# Substitutions in a minibinder against CheW

A valine on one β-strand of CheW offered the starting binder both a hydrophobic side chain to cover and a backbone to hydrogen-bond with. The target was this chemotaxis coupling protein from Betaproteobacteria, and the binder was an 88-residue miniprotein. All structures and binding effects described here were computed, and none was measured.

Target sequence: MKLAVAFSLAEQRFALPVQWVEQVVRAVAVTPLPKAPPVVRGIIDFRGEVVPVMDIRQRLDLPSRPMALSDQIIIARASGRHIAFCVEAIIGVVEWDGADFVATNTIVSGVEFLDGVVRNQEGMILVYDPDAFFLPAEQLMLDQAMGQDHVHG

Starting binder: MTEEEKEKLAEKAVEILKEYAKENPEEIKSLEVERVVVDDELYDGVRPVYIFAIINGEHKLVRISLYNEDGDNYTVNDVAIYDVDQLR

Folding the sequences together gives this model.
Amino acid sequence: MKLAVAFSLAEQRFALPVQWVEQVVRAVAVTPLPKAPPVVRGIIDFRGEVVPVMDIRQRLDLPSRPMALSDQIIIARASGRHIAFCVEAIIGVVEWDGADFVATNTIVSGVEFLDGVVRNQEGMILVYDPDAFFLPAEQLMLDQAMGQDHVHG
Amino acid sequence: MTEEEKEKLAEKAVEILKEYAKENPEEIKSLEVERVVVDDELYDGVRPVYIFAIINGEHKLVRISLYNEDGDNYTVNDVAIYDVDQLR
Repeated sequence: MKLAVAFSLAEQRFALPVQWVEQVVRAVAVTPLPKAPPVVRGIIDFRGEVVPVMDIRQRLDLPSRPMALSDQIIIARASGRHIAFCVEAIIGVVEWDGADFVATNTIVSGVEFLDGVVRNQEGMILVYDPDAFFLPAEQLMLDQAMGQDHVHG
Repeated sequence: MTEEEKEKLAEKAVEILKEYAKENPEEIKSLEVERVVVDDELYDGVRPVYIFAIINGEHKLVRISLYNEDGDNYTVNDVAIYDVDQLR
């Protein structure tokens, strides 16, 4: 049995497994980060930690738009670090078991960010694994832009 | 996990939430547990247990994270309350 936080972007429904969700907060100003990979909008401060803000619209092939004050920010854990991204609205928690879930590897190759799909009476909810938002090469570029070295503990 | 193990964890998680509410009466004035979901997987040695609850008249999701120290004993790792409700 799995749970995910469902959210909306561009009138579509997406979800992130709850075990990877650290917090949901109202939108705050994002500080641009020079030399960051294109997927990174910038950085925010979360409880004294610098957290990259991902451009999830670009990653999902959705129309670009500026962040609005009405947006919410999901802070999640991906690849051993916190990341953040803006969503238009938090819809609620969706629940499924293996029978209600269609894994991406049985749908279409090249959908590298989609973990699978949950179908309910209102339609489809696209479930994403936050690890897929952040490619290894992009993690390295971000580490270099932040002055971090991935070889030390 | 067996269904019996999940039920035991669910009961422990609810007890933890009730104790938390008793220790925080100004934050939690009323508590009604709606249902409990035990995650089948461990994350870094921790098992999340999710509680859909009504806290102060509002629907919330609670995550109780438990360490399994020796197979039968669990200790509280974390308690988190999310201002989100189940999707209808």

That valine, Val93, formed a nonpolar surface with the target's Leu3 and Val18, flanked by charged Lys2 and Glu95. Each mutant was compared with the parent, the best design up to that point.

## 1. Binder Asp40

With p.Asp40Glu, predicted binding was essentially unchanged. The loop aspartate had hydrogen-bonded to the backbone of target Met1, whereas the longer glutamate found no steady partner. That bond was apparently dispensable, and the starting design remained the parent.

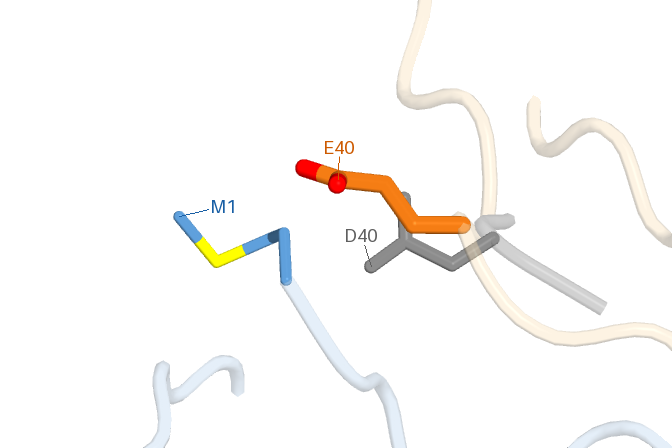
p.Asp40Glu beside target Met1, with the old side chain gray, the new one orange and target residues blue. Throughout, dashed lines are the polar contacts of just the one model drawn; only those that persist from model to model count as bonds in the text.

## 2. Binder Asp78 and Val84

The pair p.Asp78Ile and p.Val84Pro ranked higher and became the parent. On strand 4, Ile78 grazed target Gln23, where aspartate had made no steady contact; in the following loop, proline gave up valine's packing on target Val93.

The binder also shifted. Its Asn77 hydrogen-bonded to the backbone of target Glu22, and its Val79 packed on target Val21 and paired backbones with Val24. Meanwhile, binder Tyr50 and Tyr82 lost hydrogen bonds, and Leu61 left target Val18. The new strand pairing may explain the gain, but neither substitution can be credited alone.

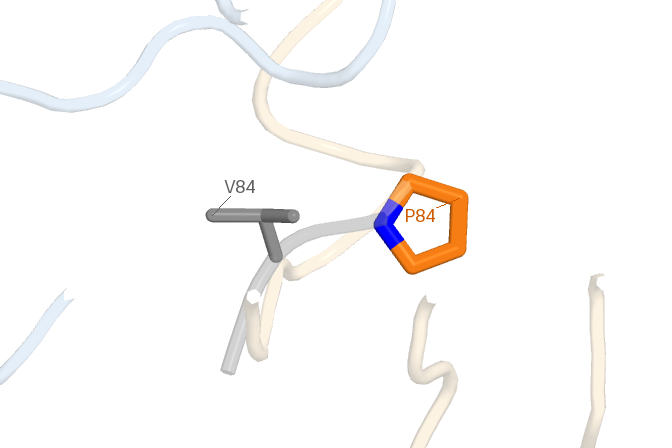
p.Val84Pro, with the old binder laid onto the new pose and no target residue close enough to draw.

## 3. Binder Tyr50

Predicted binding was far weaker with p.Tyr50Leu, which was discarded. The strand 2 tyrosine had covered target Leu3 and Val18, and with leucine no reliable docking emerged. Hydrophobicity alone seemed insufficient without the ring's reach and flat face.

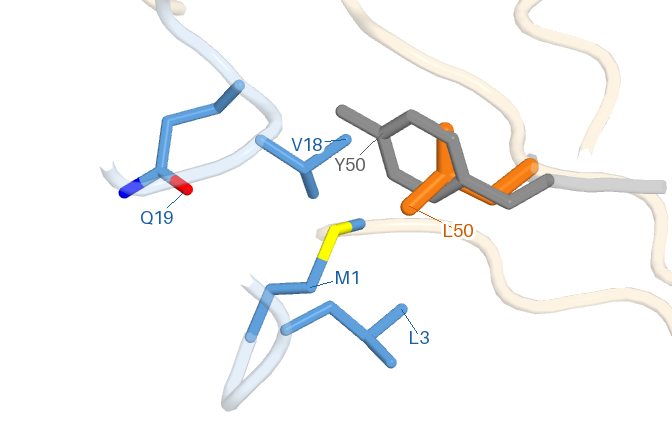
p.Tyr50Leu near target Met1, Leu3, Val18 and Gln19.

## 4. Binder Arg88

The charge reversal p.Arg88Glu ranked level with the parent and was not kept. The C-terminal arginine had only brushed target Glu122, and glutamate made no lasting contact, so this charge probably mattered little.

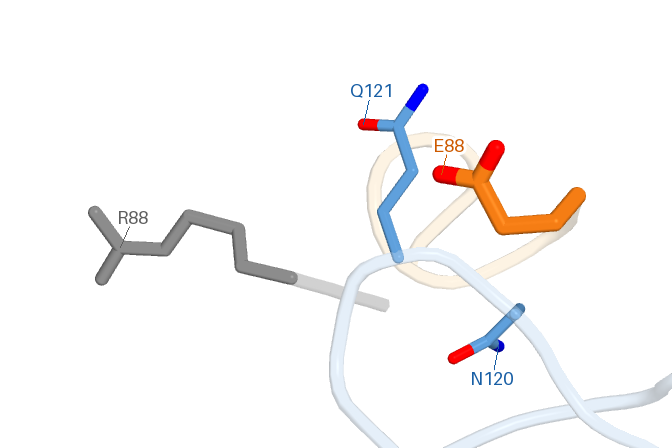
p.Arg88Glu near target Asn120 and Gln121, with the old binder laid onto the new pose.

## 5. Binder Leu87

Trimming the C-terminal loop with p.Leu87Ala left predicted binding about the same. Leucine had rested on target Ile91, which alanine no longer reached. That packing seemed to add little in this parent, which was retained.

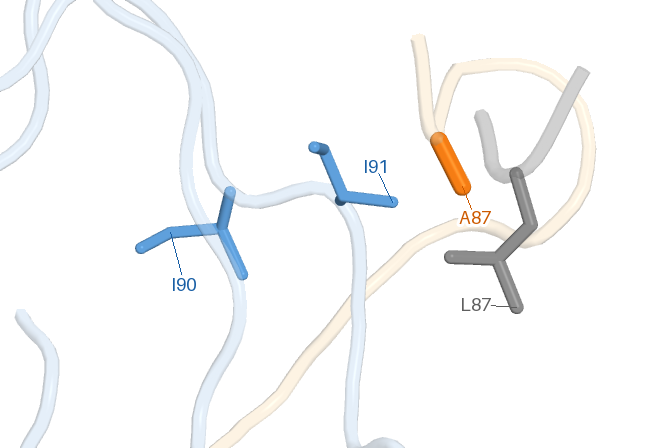
p.Leu87Ala near target Ile90 and Ile91, with the old binder laid onto the new pose.

## 6. Binder Val79

The p.Val79Ala mutant ranked lower and was dropped. Valine had packed on target Val21 and paired backbones with Val24, while alanine merely skimmed Glu22 and Gln23. Binder Ala80 also left target Val24, and binder Arg63 lost its bond to target Val18. Branched valine favors β-structure and probably steadied this strand edge.

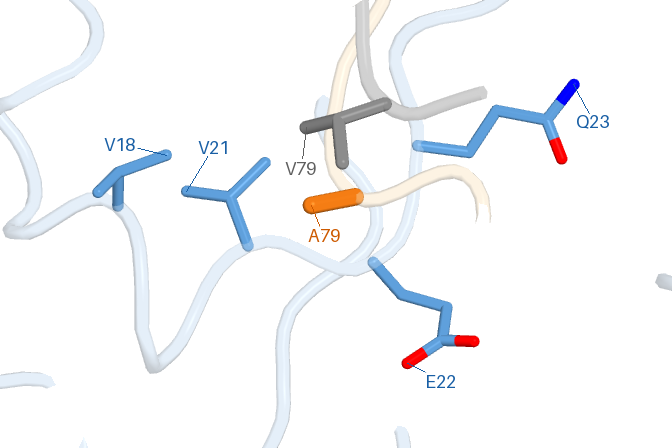
p.Val79Ala near target Val18, Val21, Glu22 and Gln23.

## 7. Binder Gln86

Predicted binding was stronger with p.Gln86Gly, which was carried forward. The loop glutamine had lightly touched target Ile90 and Ile91, and glycine just grazed Ile91. These contacts did not explain the gain, though glycine may have let the loop settle more comfortably.

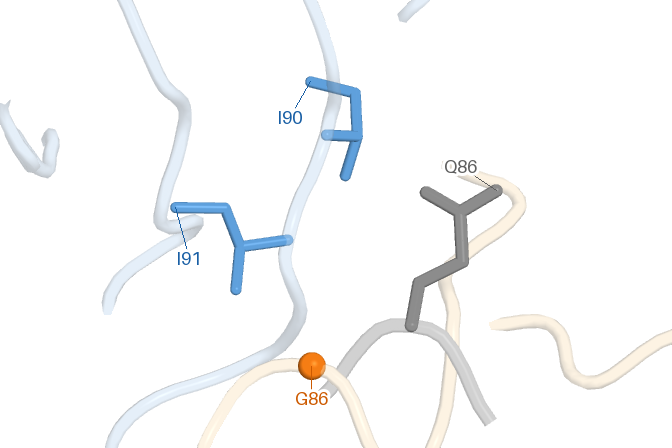
p.Gln86Gly beside target Ile90 and Ile91.

## 8. Binder Arg63 and Tyr82

Together, p.Arg63Gln and p.Tyr82Thr ranked far lower, so the parent stood. From strand 3, arginine had hydrogen-bonded to the backbone of target Val18, Val21 and Glu22; the shorter glutamine scarcely reached the two valines. On strand 4, threonine traded tyrosine's packing on target Gly92 and Val93 for a hydrogen bond to Gln72.

Binder Ile78 and Ile81 gained contacts, but Val79 and Ala80 lost their hold on the target strand. A guanidinium group can bridge several carbonyls, making its loss a plausible cause, although the two substitutions were never separated.

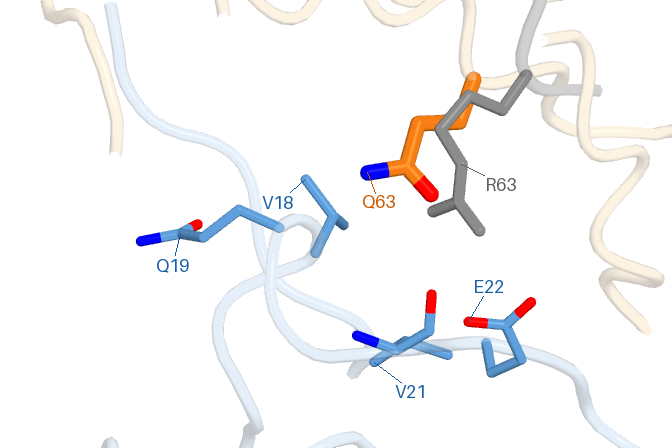
p.Arg63Gln near target Val18, Gln19, Val21 and Glu22.

## 9. Binder Leu61 and Leu87

Combining p.Leu61Met with p.Leu87Asp weakened predicted binding, and neither was kept. Methionine on strand 3 preserved leucine's contact with target Val93 and added Val18. Leu87 had by now covered target Ile91, Gly92 and Val94, whereas aspartate put a negative charge near target Glu122. Binder Val79 and Tyr82 also lost packing. Since alanine at 87 had been tolerated earlier, repulsion was a reasonable suspect, but methionine could have contributed.

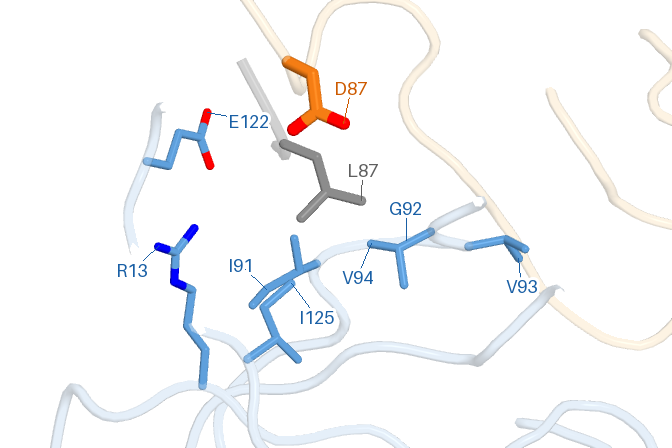
p.Leu87Asp among target Arg13, Ile91, Gly92, Val93, Val94, Glu122 and Ile125.

## 10. Binder Tyr50

Made on the current parent, p.Tyr50Leu ranked far lower and was again rejected. The ring's packing on target Leu3 and Val18 gave way to an uncertain placement of the whole binder, reinforcing the case for tyrosine.

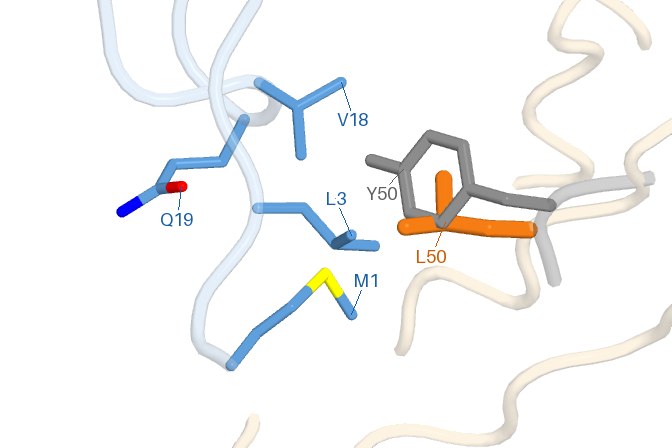
p.Tyr50Leu alongside target Met1, Leu3, Val18 and Gln19.

## 11. Binder Glu41 and Leu61

The mutant carrying p.Glu41Gly and p.Leu61Phe ranked below the parent and was set aside. Glycine removed the loop's salt bridge to target Lys2. Phenylalanine extended leucine's contact with target Val93 to Leu3 and Val18, yet binder Val79 came off target Val21 and binder Tyr82 off Val93. The same losses had accompanied methionine at 61, hinting at crowding, though the missing salt bridge could equally have been responsible.

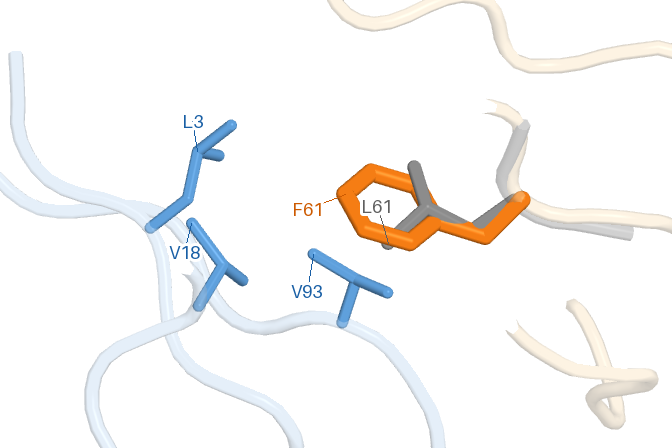
p.Leu61Phe against target Leu3, Val18 and Val93.

## 12. Binder Phe52

With p.Phe52Ile, predicted binding fell, and the parent was kept. The strand 2 phenylalanine had spanned target Leu3 and Val93, while isoleucine held neither. Binder Arg35 gained packing on target Glu95, apparently too little to replace a broad ring on the hydrophobic patch.

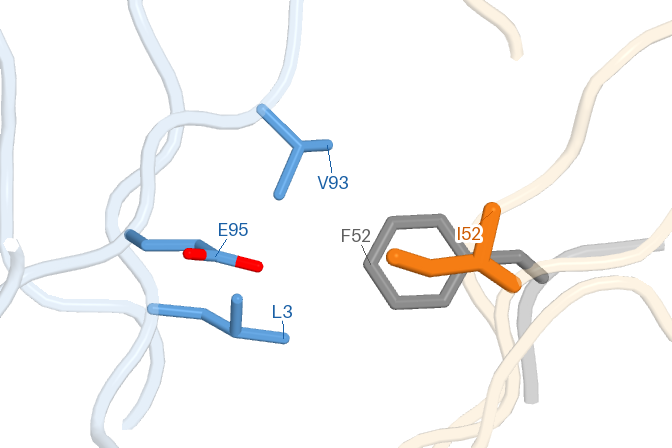
p.Phe52Ile near target Leu3, Val93 and Glu95.

## 13. Binder Ala80

The substitution p.Ala80Gly ranked lower and went no further. Alanine's methyl group had packed on target Val24; glycine lost this contact, and binder Val79 slipped off target Val21. Glycine probably both left a gap and loosened strand 4.

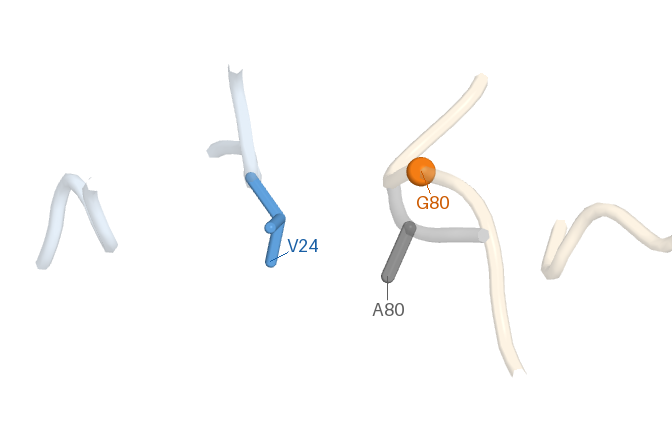
p.Ala80Gly beside target Val24.

## 14. Binder Ala80

Predicted binding strengthened with p.Ala80Leu, giving a new parent. Where alanine had reached only target Val24, leucine also packed on Val5 and Val93. The progression from glycine through alanine to leucine suggested a nonpolar hollow that rewarded filling.

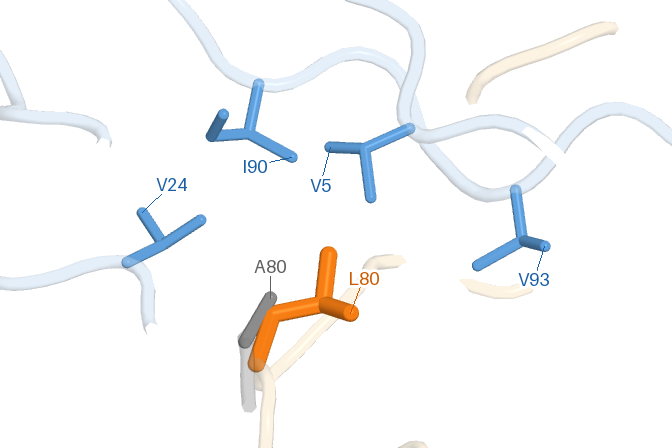
p.Ala80Leu among target Val5, Val24, Ile90 and Val93.

## 15. Binder Asp83

The p.Asp83Phe mutant ranked far lower and was abandoned. The loop aspartate had only grazed target Ile91, and phenylalanine found no steady contact. The binder moved, pulling its Leu80 off target Val5 and Val93 and its Leu87 off Ile91. Aspartate may have shaped the loop in a way the bulky ring could not.

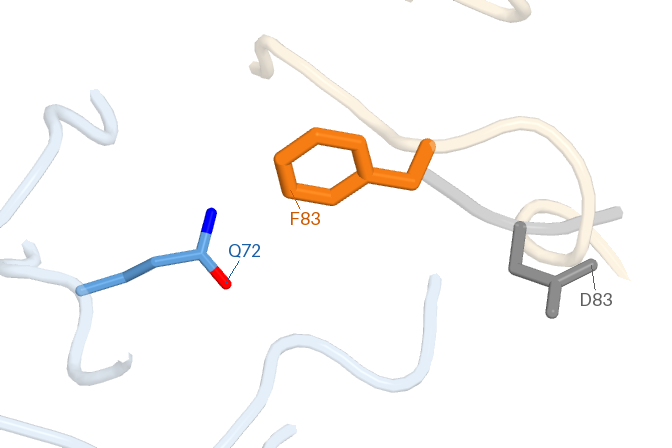
p.Asp83Phe near target Gln72, with the old binder laid onto the new pose.

## 16. Binder Arg35

Predicted binding was much weaker after p.Arg35Leu, so arginine stayed. Its salt bridge from strand 1 to target Glu95 vanished, and leucine made no stable contact. A new bridge between binder Arg63 and target Glu22 did not compensate, suggesting that Glu95 needed its own positive partner.

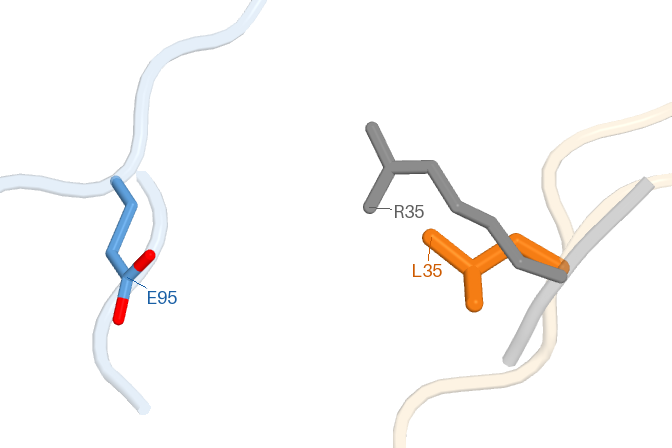
p.Arg35Leu beside target Glu95.

## 17. Binder Arg88

The conservative p.Arg88Lys made no appreciable difference to the ranking and was not adopted. Like arginine, lysine only brushed target Glu122. Hydrogen bonds appeared from binder Arg63 to target Glu22 and from binder Asn77 to target Arg47, without evident benefit.

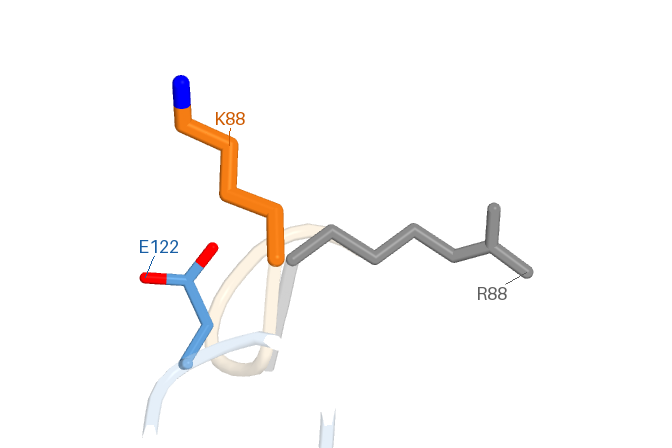
p.Arg88Lys beside target Glu122.

## 18. Binder Arg35 and Tyr43

Pairing p.Arg35Phe with p.Tyr43Arg left predicted binding far weaker, and both were discarded. Phenylalanine lost the salt bridge to target Glu95, and the loop arginine barely reached target Gln19, on which tyrosine had packed. New contacts from binder Arg63 and Tyr82 did not rescue the mutant. Given the result with leucine at 35, the lost bridge might have sufficed, leaving the effect at 43 unresolved.

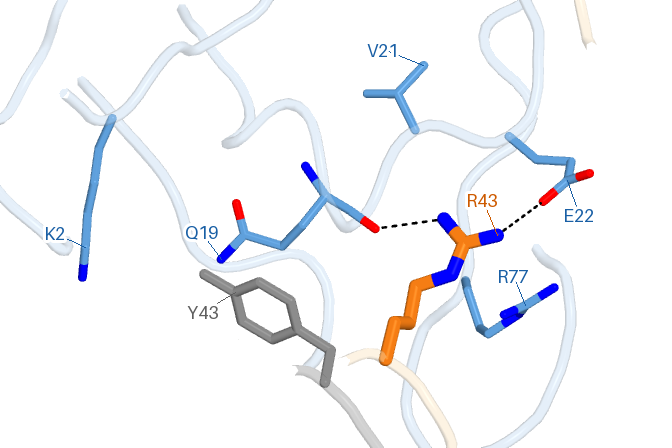
p.Tyr43Arg near target Lys2, Gln19, Val21, Glu22 and Arg77.

## The final design

The best design was mutant 14, carrying p.Asp78Ile, p.Ala80Leu, p.Val84Pro and p.Gln86Gly. It ranked far above the starting binder, and its interface was predicted with confidence.

Final binder: MTEEEKEKLAEKAVEILKEYAKENPEEIKSLEVERVVVDDELYDGVRPVYIFAIINGEHKLVRISLYNEDGDNYTVNIVLIYDPDGLR

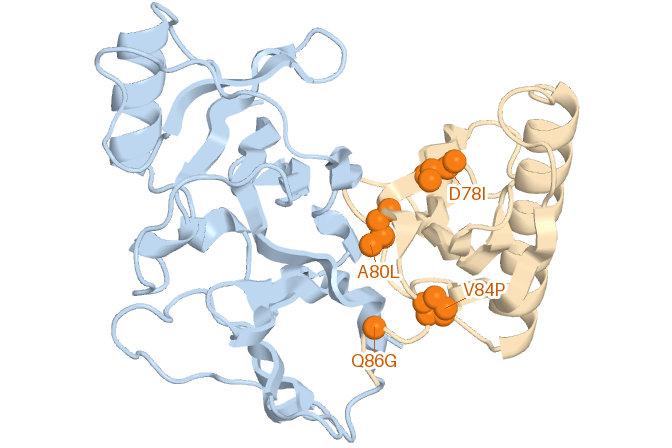
The final complex, with the target pale blue, the binder pale orange and side chains differing from the start as orange spheres.

## What CheW wants from a binder

The predictions favored aromatic rings at binder positions 50 and 52, covering target Leu3, Val18 and Val93, and arginine at 35 opposite target Glu95. On strand 4, they favored valine at 79, paired with the backbone of target Val24, and leucine at 80, filling the space among target Val5, Val24 and Val93. Glycine was preferred to glutamine at 86 and aspartate to phenylalanine at 83, while position 88 tolerated either charge.

Evidence for keeping binder Arg63 against the target backbone, along with Glu41, Tyr43, Leu61 and Tyr82, came only from paired substitutions and was less certain. The same held for keeping an acid out of position 87, near target Glu122. Most clearly, the predictions argued against swapping the rings at 50 and 52 for aliphatic side chains, shrinking 79 or 80, putting a bulky ring at 83, or making 35 hydrophobic.